Scientist: The target is a DNA repair protein from Bacteroidota: MDTQSKNIVSNKVAEIVLCYRPKVKLSQVPKITSSKEAYDVLLENWDKSKLQFVEQFKVMLLNRSNRVLGVVDVSTGGTSGTVADPKIIFAAAVKSNSSGMILVHNHPSGNRFPSNADNNLTERMVKLGKLMELPVLDHIIVTSESYYSYADEGGL
The starting binder is a nanobody, numbered sequentially along its chain: EVQLVESGGGLVQAGGSLRLSCAASGRTFSTDTMGWFRQAPGKERTFVARIWLPTGLTYYADSVKGRFTISRDNAKNTVYLQMNSLKPEDTAIYYCAAVEILVDEPYYQYWGQGTQVTVSS

Modelled complex:
């Protein structure tokens, strides 16, 4: 009952708890050390009804053993699906005790090649990841039949 | 400024192994990433493998995954590329590359002179 007047001072403050609650054993999650491995996991776990319909930005989070801790849905929709809030990405990465990340989004059109906006986001996230010690291992653009990897194409 | 020196290249038969070394020297506050790239005659330089030194995370080109292993020796400031099950298509000049954390550049700033690897059939 904290609807009393401002003259009542409480020493109670919010408790902030950092925890990650995985649902499977870590030994049972995929290990990702290449773009093809990442694409296979992403495609298998992507809502196929949206892959060719709407742009979605996601982040795959990895531990020190390159195992997938989770895939985070960062944003959905719009003509600029490459706009993603770094605060959301790093909050998820820190909360899951990640050691690295793979940036991901789909192009519903089937054009797997990056836009200027994709390039700008990638450069920004790489710089931030260096400072946070949460490296961006790759940025993968997914279509229903193919993918583009910044790492493979020399963009990382 | 970081200086990179590759070694360990040479001629090897298909199915064989080689271990490349890249020794980093010179003054730096910290090296963020080191990696290996290769360039076959008449082709563009392509990614092979990299390691993020603060975390130990590794990443490989699909064409070498399972055959090549990147590793480090922090005491010697050296990164290695163990190349197993070599194929003639692995023939290339192999370059070591590095990025520093505190330099405002997201991509590799330092490159070695390269070491030739030739895989005969």
């Amino acid at each position: 009952m904290d609807t009393q007047s401002k003259n009542i001072v409480s020493n109670k403050v919010a408790e902030i708890v950092l925890c990650y609650r995985p649902k499977v054993k870590l030994s049972q999650v995929p290990k990702i050390t290449s773009s093809k491995e990442a694409y296979d996991v992403l495609l298998e776990n992507w809502d196929k009804s949206k892959l060719q319909f709407v742009e979605q930005f996601k982040v795959m989070l990895l531990n020190r053993s390159n195992r997938v801790l989770g895939v985070v849905d960062v944003s959905t929709g719009g003509t600029s699906g490459t706009v993603a809030d770094p605060k959301i990405i790093f909050a998820a990465a820190v909360k899951s005790n990640s050691s690295g990340m793979i940036l991901v989004h789909n192009h519903p059109s089937g054009n797997r090649f990056p836009s200027n906006a994709d390039n700008n986001l990638t450069e920004r996230m790489v710089k931030l990841g260096k400072l946070m010690e949460l490296p961006v291992l790759d940025h993968i653009i997914v279509t229903s039949e193919s993918y583009y990897s910044y790492a493979d194409e020399g963009g990382l | 400024e970081v200086q990179l020196v590759e070694s360990g290249g040479g001629l090897v038969q298909a199915g064989g192994s080689l271990r490349l070394s890249c020794a980093a020297s010179g003054r730096t506050f910290s090296t963020d990433t080191m990696g290996w790239f290769r360039q076959a005659p008449g082709k563009e330089r392509t990614f092979v493998a990299r390691i993020w030194l603060p975390t130990g995370l590794t990443y490989y080109a699909d064409s070498v995954k399972g055959r090549f292993t990147i590793s480090r020796d922090n005491a010697k400031n050296t990164v290695y590329l163990q190349m197993n099950s070599l194929k003639p298509e692995d023939t290339a000049i192999y370059y070591c590359a590095a990025v520093e954390i505190l330099v405002d550049e997201p991509y590799y700033q330092y490159w070695g002179q390269g070491t030739q690897v030739t895989v005969s059939s």
Where do they meet?

Colleague: The structures and outcomes here are all computed, with each effect inferred by comparing predicted interfaces, and none is measured. The binder's CDR2 lies over target Pro135 and Leu137, beside the Arg64 loop. Neighboring framework residues reach target Thr33 through Glu37, and CDR3 meets the helix bearing Lys127 and Lys130.

Scientist: With that design as the parent, what does the mutation W52A do?

Colleague: It is predicted to impair binding severely. Binder Trp52 rests against target Pro135 and Leu137, and with alanine there is no reliable pose. The broad indole probably covers a nonpolar patch that a methyl group cannot.

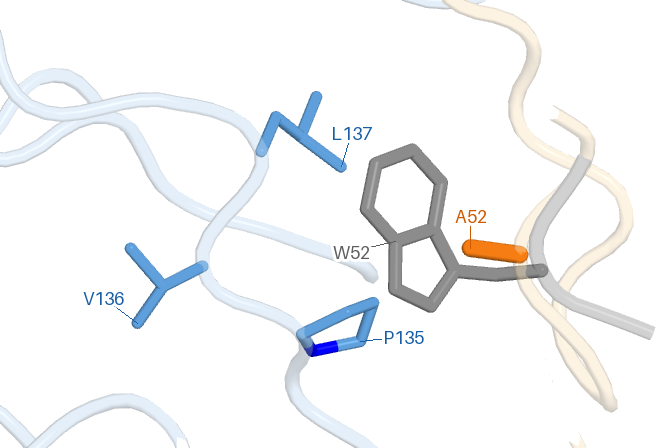
W52A on the parent's pose near target Pro135 and Leu137, with the old side chain gray, the new orange and target residues blue. Here and below, any dashes link polar atoms that lie close in one sampled model; some don't hold up in repeat predictions, and the text doesn't count them.

Scientist: And L57Q?

Colleague: A large predicted loss. Binder Leu57 nestles among target Arg64, Asn66, Ser99 and Leu137, while the glutamine candidate has no dependable placement. Burying a polar amide there may cost more than it returns.

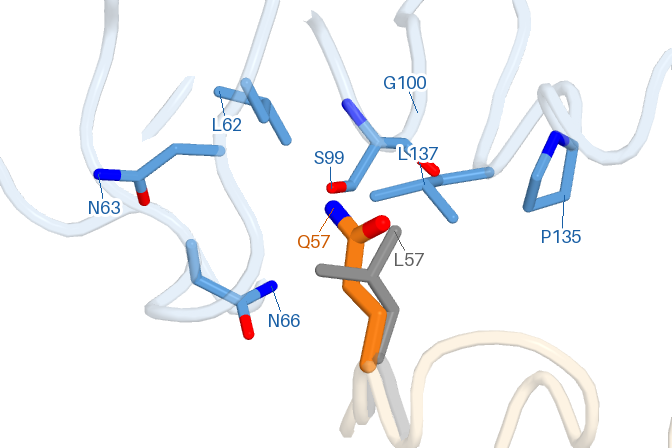
L57Q on the parent's pose, near target Asn66, Ser99 and Leu137.

Scientist: What about R50H, T55A, T58L and Y107H together?

Colleague: That candidate is far inferior by the score. In the parent, Arg50 hydrogen-bonds to the target's Leu156 backbone, the backbones of Thr55 and Thr58 bond to target Arg64 and Asn66, and Tyr107 touches target Gly155. The new complex is too uncertain to show which change matters.

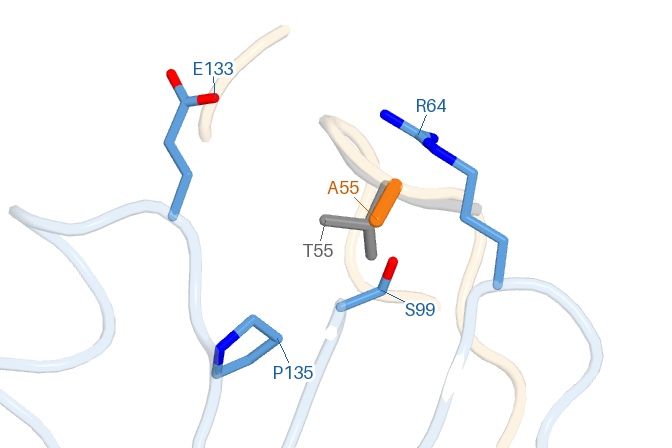
T55A on the parent's pose, near target Arg64 and Pro135.

Scientist: R50E by itself?

Colleague: It is expected to reduce affinity sharply, and no clear pose emerges. Binder Arg50 both leans on target Leu156 and bonds to its backbone. Glutamate is shorter, oppositely charged and unable to donate that hydrogen bond, any of which could contribute.

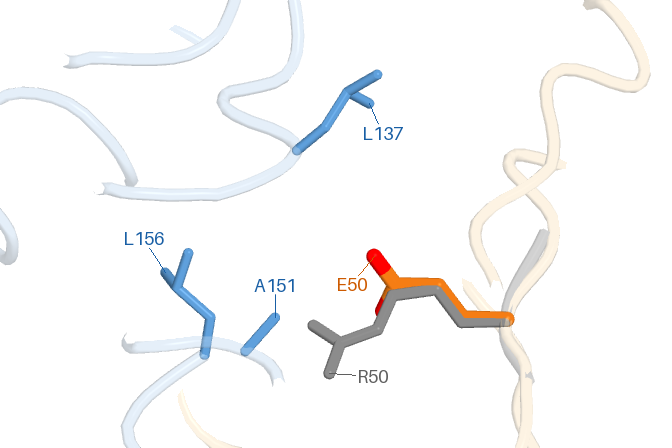
R50E on the parent's pose, near target Ala151 and Leu156.

Scientist: How do V99F, E100Y, Y107I and Y108W fare in CDR3?

Colleague: They bring a large predicted loss. In the parent, Val99 grazes target Lys130, the Glu100 backbone bonds to it, and Tyr107 and Tyr108 lie by target Gly155 and Leu156. Bulkier rings might crowd the loop, but the unsettled pose leaves that a guess.

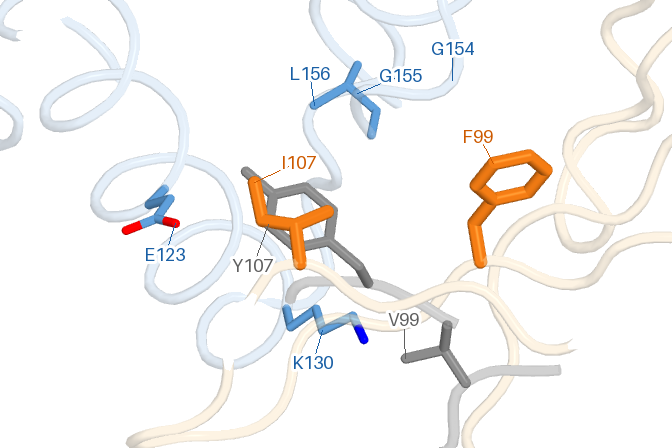
Y107I and V99F, with target Lys130, Gly155 and Leu156.

Scientist: Take R50I, Y59M, V103E and D104Q.

Colleague: These are predicted to impair binding greatly. Besides Arg50, the binder gives up Tyr59, which hydrogen-bonds to target Asp138 and the Ser35 backbone, and the charge that pairs Asp104 with target Lys127. Val103 bonds to target Lys130 through its backbone. No trustworthy pose separates these effects.

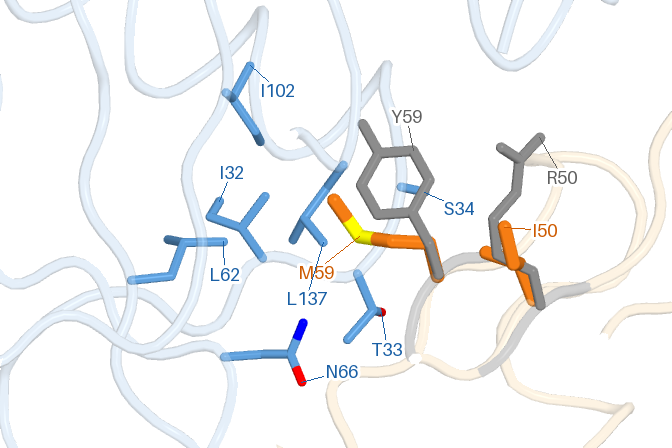
Y59M and R50I on the parent's pose, near target Thr33, Ser34 and Leu137.

Scientist: And L57H, Y59P, I101V and V103A?

Colleague: Far inferior by the score, with the placement unresolved. Binder Leu57 and Tyr59 both contact target Leu137, while Ile101 and Val103 sit by target Lys130. Histidine adds polarity and proline could distort the CDR2 strand, though neither is isolated.

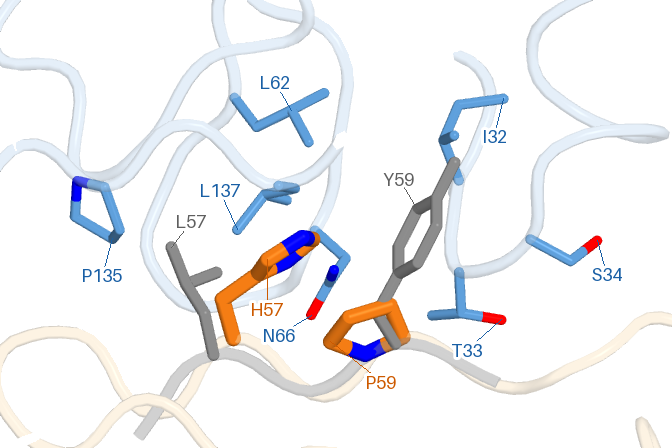
Y59P and L57H on the parent's pose, near target Thr33, Asn66 and Leu137.

Scientist: What comes of W52I, T55W, T58L and P106H?

Colleague: Affinity is expected to fall steeply. In the parent, Trp52 and Thr55 share target Pro135, Thr58 bonds to target Asn66, and Pro106 rests on target Glu123 and Val126. No convincing pose forms. Losing Trp52 is a plausible contributor, given the alanine result.

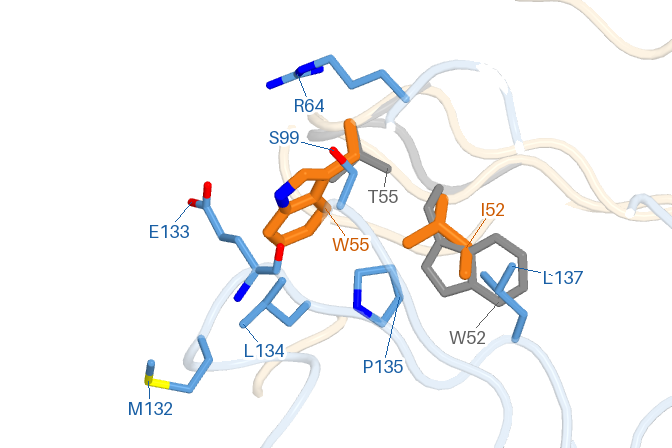
T55W and W52I on the parent's pose, near target Arg64, Pro135 and Leu137.

Scientist: What does V99D do?

Colleague: It is predicted to improve binding, and this candidate becomes the parent. Binder Val99 only brushes target Lys130, whereas aspartate forms a salt bridge with it, the likely source of the gain. Elsewhere, binder Phe47 meets target Ala151, the Pro54 backbone bonds to target Arg64, and Thr55 reaches target Ser99, while Tyr107 leaves target Gly155.

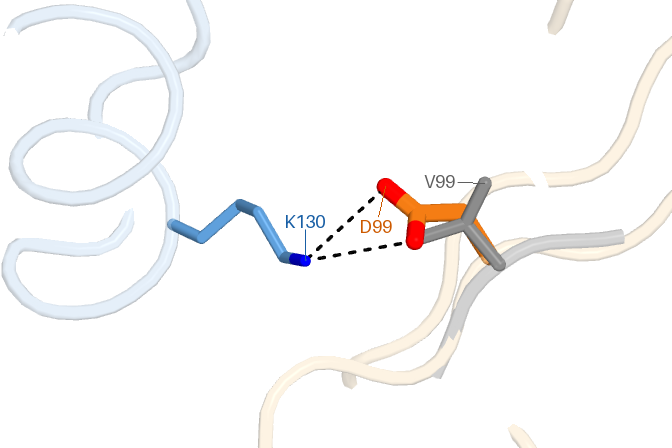
V99D beside target Lys130.

Scientist: On that parent, how about T55K, Y59N, D104R and P106R?

Colleague: A large predicted loss, without a credible pose. Binder Tyr59 loses its ring, and positive charges replace Thr55 near target Arg64, Asp104 at target Lys127, and Pro106 at target Glu123. Repulsion at the first two of those sites is possible but unproven.

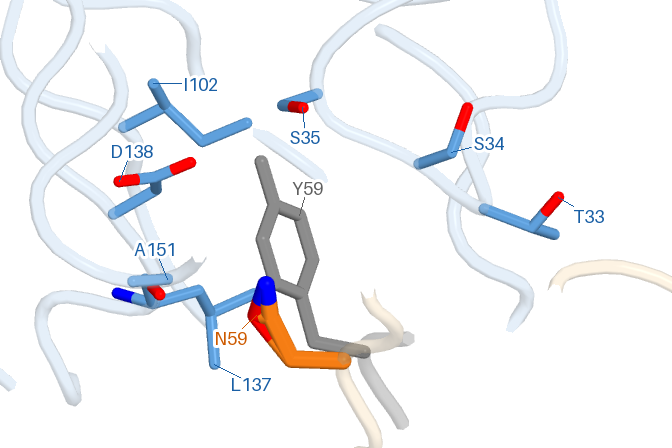
Y59N, with target Ser35, Leu137 and Asp138.

Scientist: T55S, L57Y, I101V and D104Y?

Colleague: The candidate is much inferior by the score, and its geometry is uncertain. Binder Thr55 and Leu57 both touch target Ser99, where tyrosine may be too bulky. Ile101, against target Lys130, shrinks, and Asp104's salt bridge to target Lys127 is forfeited.

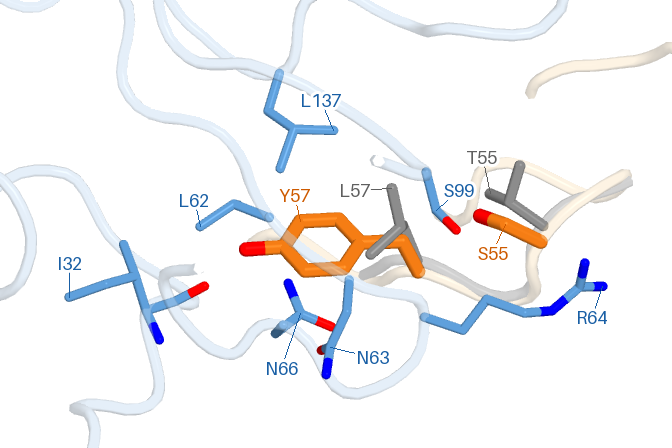
L57Y and T55S on the parent's pose, near target Arg64, Asn66 and Ser99.

Scientist: What about R50Y alone?

Colleague: It is expected to reduce affinity greatly, leaving no firm pose. Tyrosine can donate a hydrogen bond, but its rigid ring may not reach target Leu156 as arginine does. Like glutamate, it also removes the positive charge.

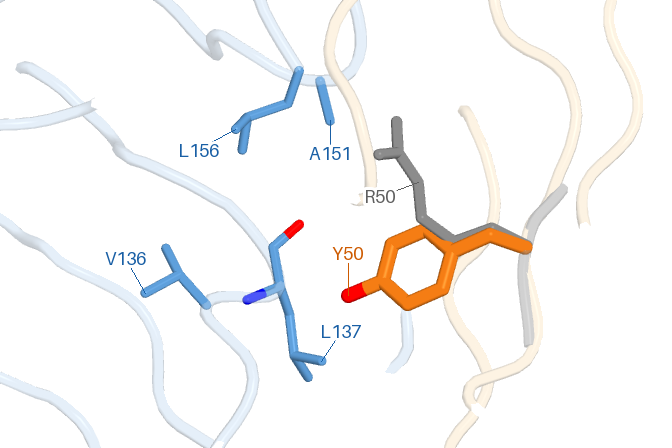
R50Y on the parent's pose, near target Leu137 and Leu156.

Scientist: And Y59E alone?

Colleague: That is predicted to impair binding heavily. Binder Tyr59 lies against target Thr33, Ser34, Ile102, Leu137 and Ala151 and bonds to Asp138. The glutamate candidate cannot be placed reliably, but I suspect it would put a negative charge beside Asp138 in partly nonpolar surroundings.

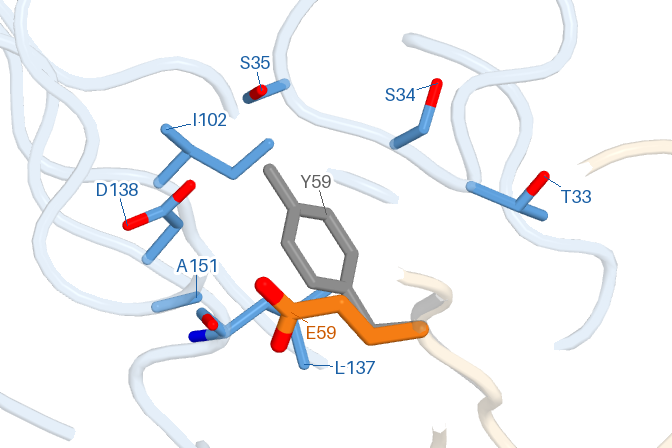
Y59E on the parent's pose, near target Ile102, Leu137 and Asp138.

Scientist: How do P54L, L57I, Y59H and Q109V compare?

Colleague: They give a large predicted loss and no settled pose. In the parent, Pro54 and Leu57 engage target Arg64, Tyr59 reaches target Asp138, and Gln109 skims target Lys130. Isoleucine's earlier branching or histidine's shorter reach could matter, but the effects are entangled.

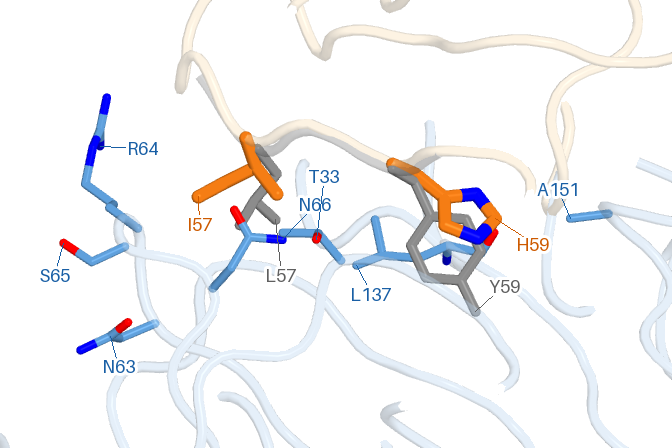
Y59H and L57I on the parent's pose, near target Thr33, Asn66 and Leu137.

Scientist: What about P54G, Y59L, V103S and Y108F?

Colleague: They are expected to enhance affinity, and all carry into the new parent. Binder Gly54 keeps the backbone bond to target Arg64. Leu59 retains only target Thr33 and Ser34, without tyrosine's hydrogen bonds. Ser103 has no lasting contact where valine grazed target Lys130, and Phe108 still skims target Leu156.

Binder Tyr107 regains target Gly155, but Arg50's packing on Leu156, Thr55's on Ser99 and Asp62's bond to Ser35 disappear. These contacts do not explain the gain, though evidently tyrosine is not indispensable at binder position 59.

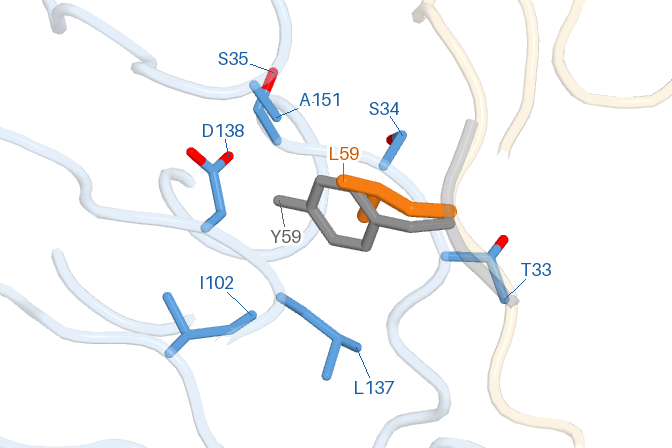
Y59L, with target Thr33, Ser34 and Asp138.

Scientist: From there, G54S, L57I, T58D and Y107F?

Colleague: Far inferior by the score, with no dependable pose. The parent's Gly54, Leu57 and Thr58 line the target's Arg64–Asn66 loop, and Tyr107 touches target Gly155. L57I again appears in a weaker candidate, but never alone, so its role stays open.

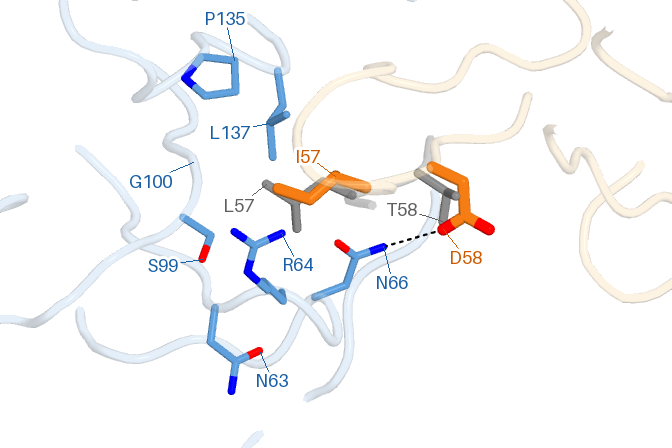
L57I and T58D, with target Arg64, Asn66 and Ser99.

Scientist: And T58S, E100P, I101P and D104F?

Colleague: They are predicted to impair binding greatly. Binder Ser58 keeps the backbone bond to target Asn66. Pro100 loses glutamate's backbone bond to target Lys130 and, like Pro101, only grazes it. Phe104 lies against target Lys127, which aspartate hardly reaches in this parent.

Binder Ser103 gains a backbone bond to target Lys130, and Asp62 bonds to the target's Lys36 backbone but nears the like-charged Asp152. Adjacent prolines might strain CDR3, although the contacts hardly account for so large a drop.

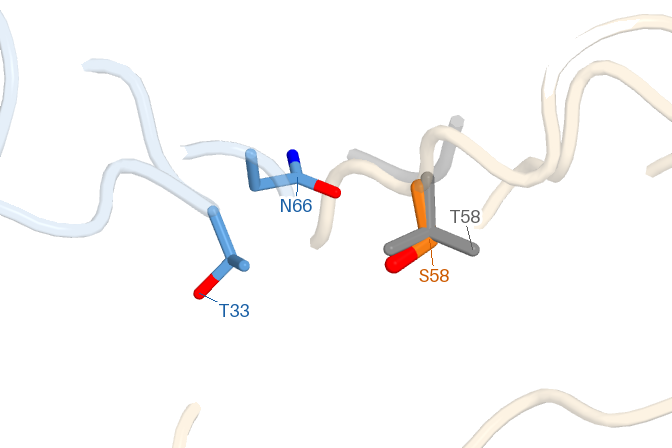
T58S, with target Thr33 and Asn66.

Scientist: What do T31V, L57M, T58I and L59Y do?

Colleague: They give a predicted gain and are kept. Binder Met57 preserves leucine's contacts and adds target Leu62 and Gly100, perhaps because its flexible chain reaches farther. Ile58 retains the backbone bond to target Asn66 and now touches Thr33. Restored Tyr59 recovers its broad packing and its bonds to target Ser35 and Asp138. Val31, like threonine, makes no stable contact.

Binder Thr55 returns to target Ser99 and Asp62 to Ser35, while backbone bonds from Gly54 and Thr55 to target Arg64, and from Glu100 to Lys130, vanish. No single mutation can take the credit.

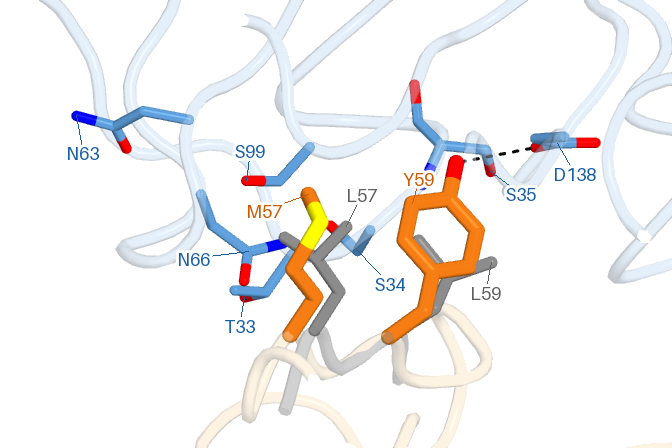
L57M and L59Y, with target Ser35, Asn66, Ser99 and Asp138.

Scientist: Which design is best overall?

Colleague: That last candidate, which is far superior to the start by the score and has a confidently modelled interface. It carries T31V, P54G, L57M, T58I, V99D, V103S and Y108F: EVQLVESGGGLVQAGGSLRLSCAASGRTFSVDTMGWFRQAPGKERTFVARIWLGTGMIYYADSVKGRFTISRDNAKNTVYLQMNSLKPEDTAIYYCAADEILSDEPYFQYWGQGTQVTVSS

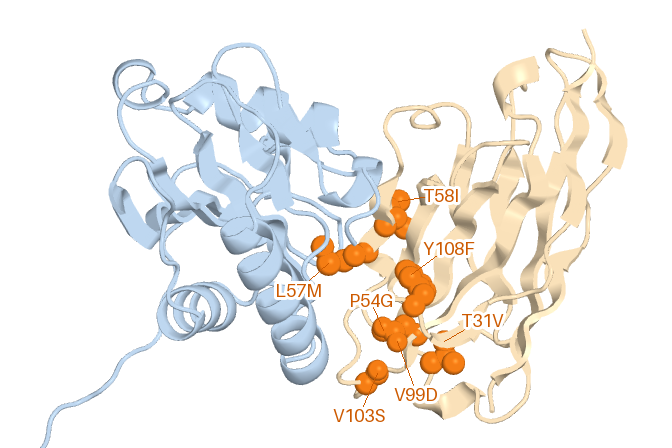
The final complex, with the target pale blue, the binder pale orange and side chains differing from the start as orange spheres.

Scientist: So what does this target want from a binder?

Colleague: The predictions favor a largely nonpolar CDR2 face: Trp52 over target Pro135 and Leu137, methionine or leucine at 57, and Ile58 beside target Thr33. At 59, tyrosine combines packing with hydrogen bonds, although leucine is tolerated in one combination. In CDR3 they favor Asp99 opposite target Lys130, the only gain traced to a single mutation.

Binder Tyr60, Asp62 and Lys65 hold the target's Thr33–Glu37 stretch, though no candidate varies them. Arg50 looks worth keeping, since both single replacements bring large predicted losses, even though it is not among the final contacts. The predictions also argue against a tiny side chain at 52, a polar amide at 57 and a negative charge at 59.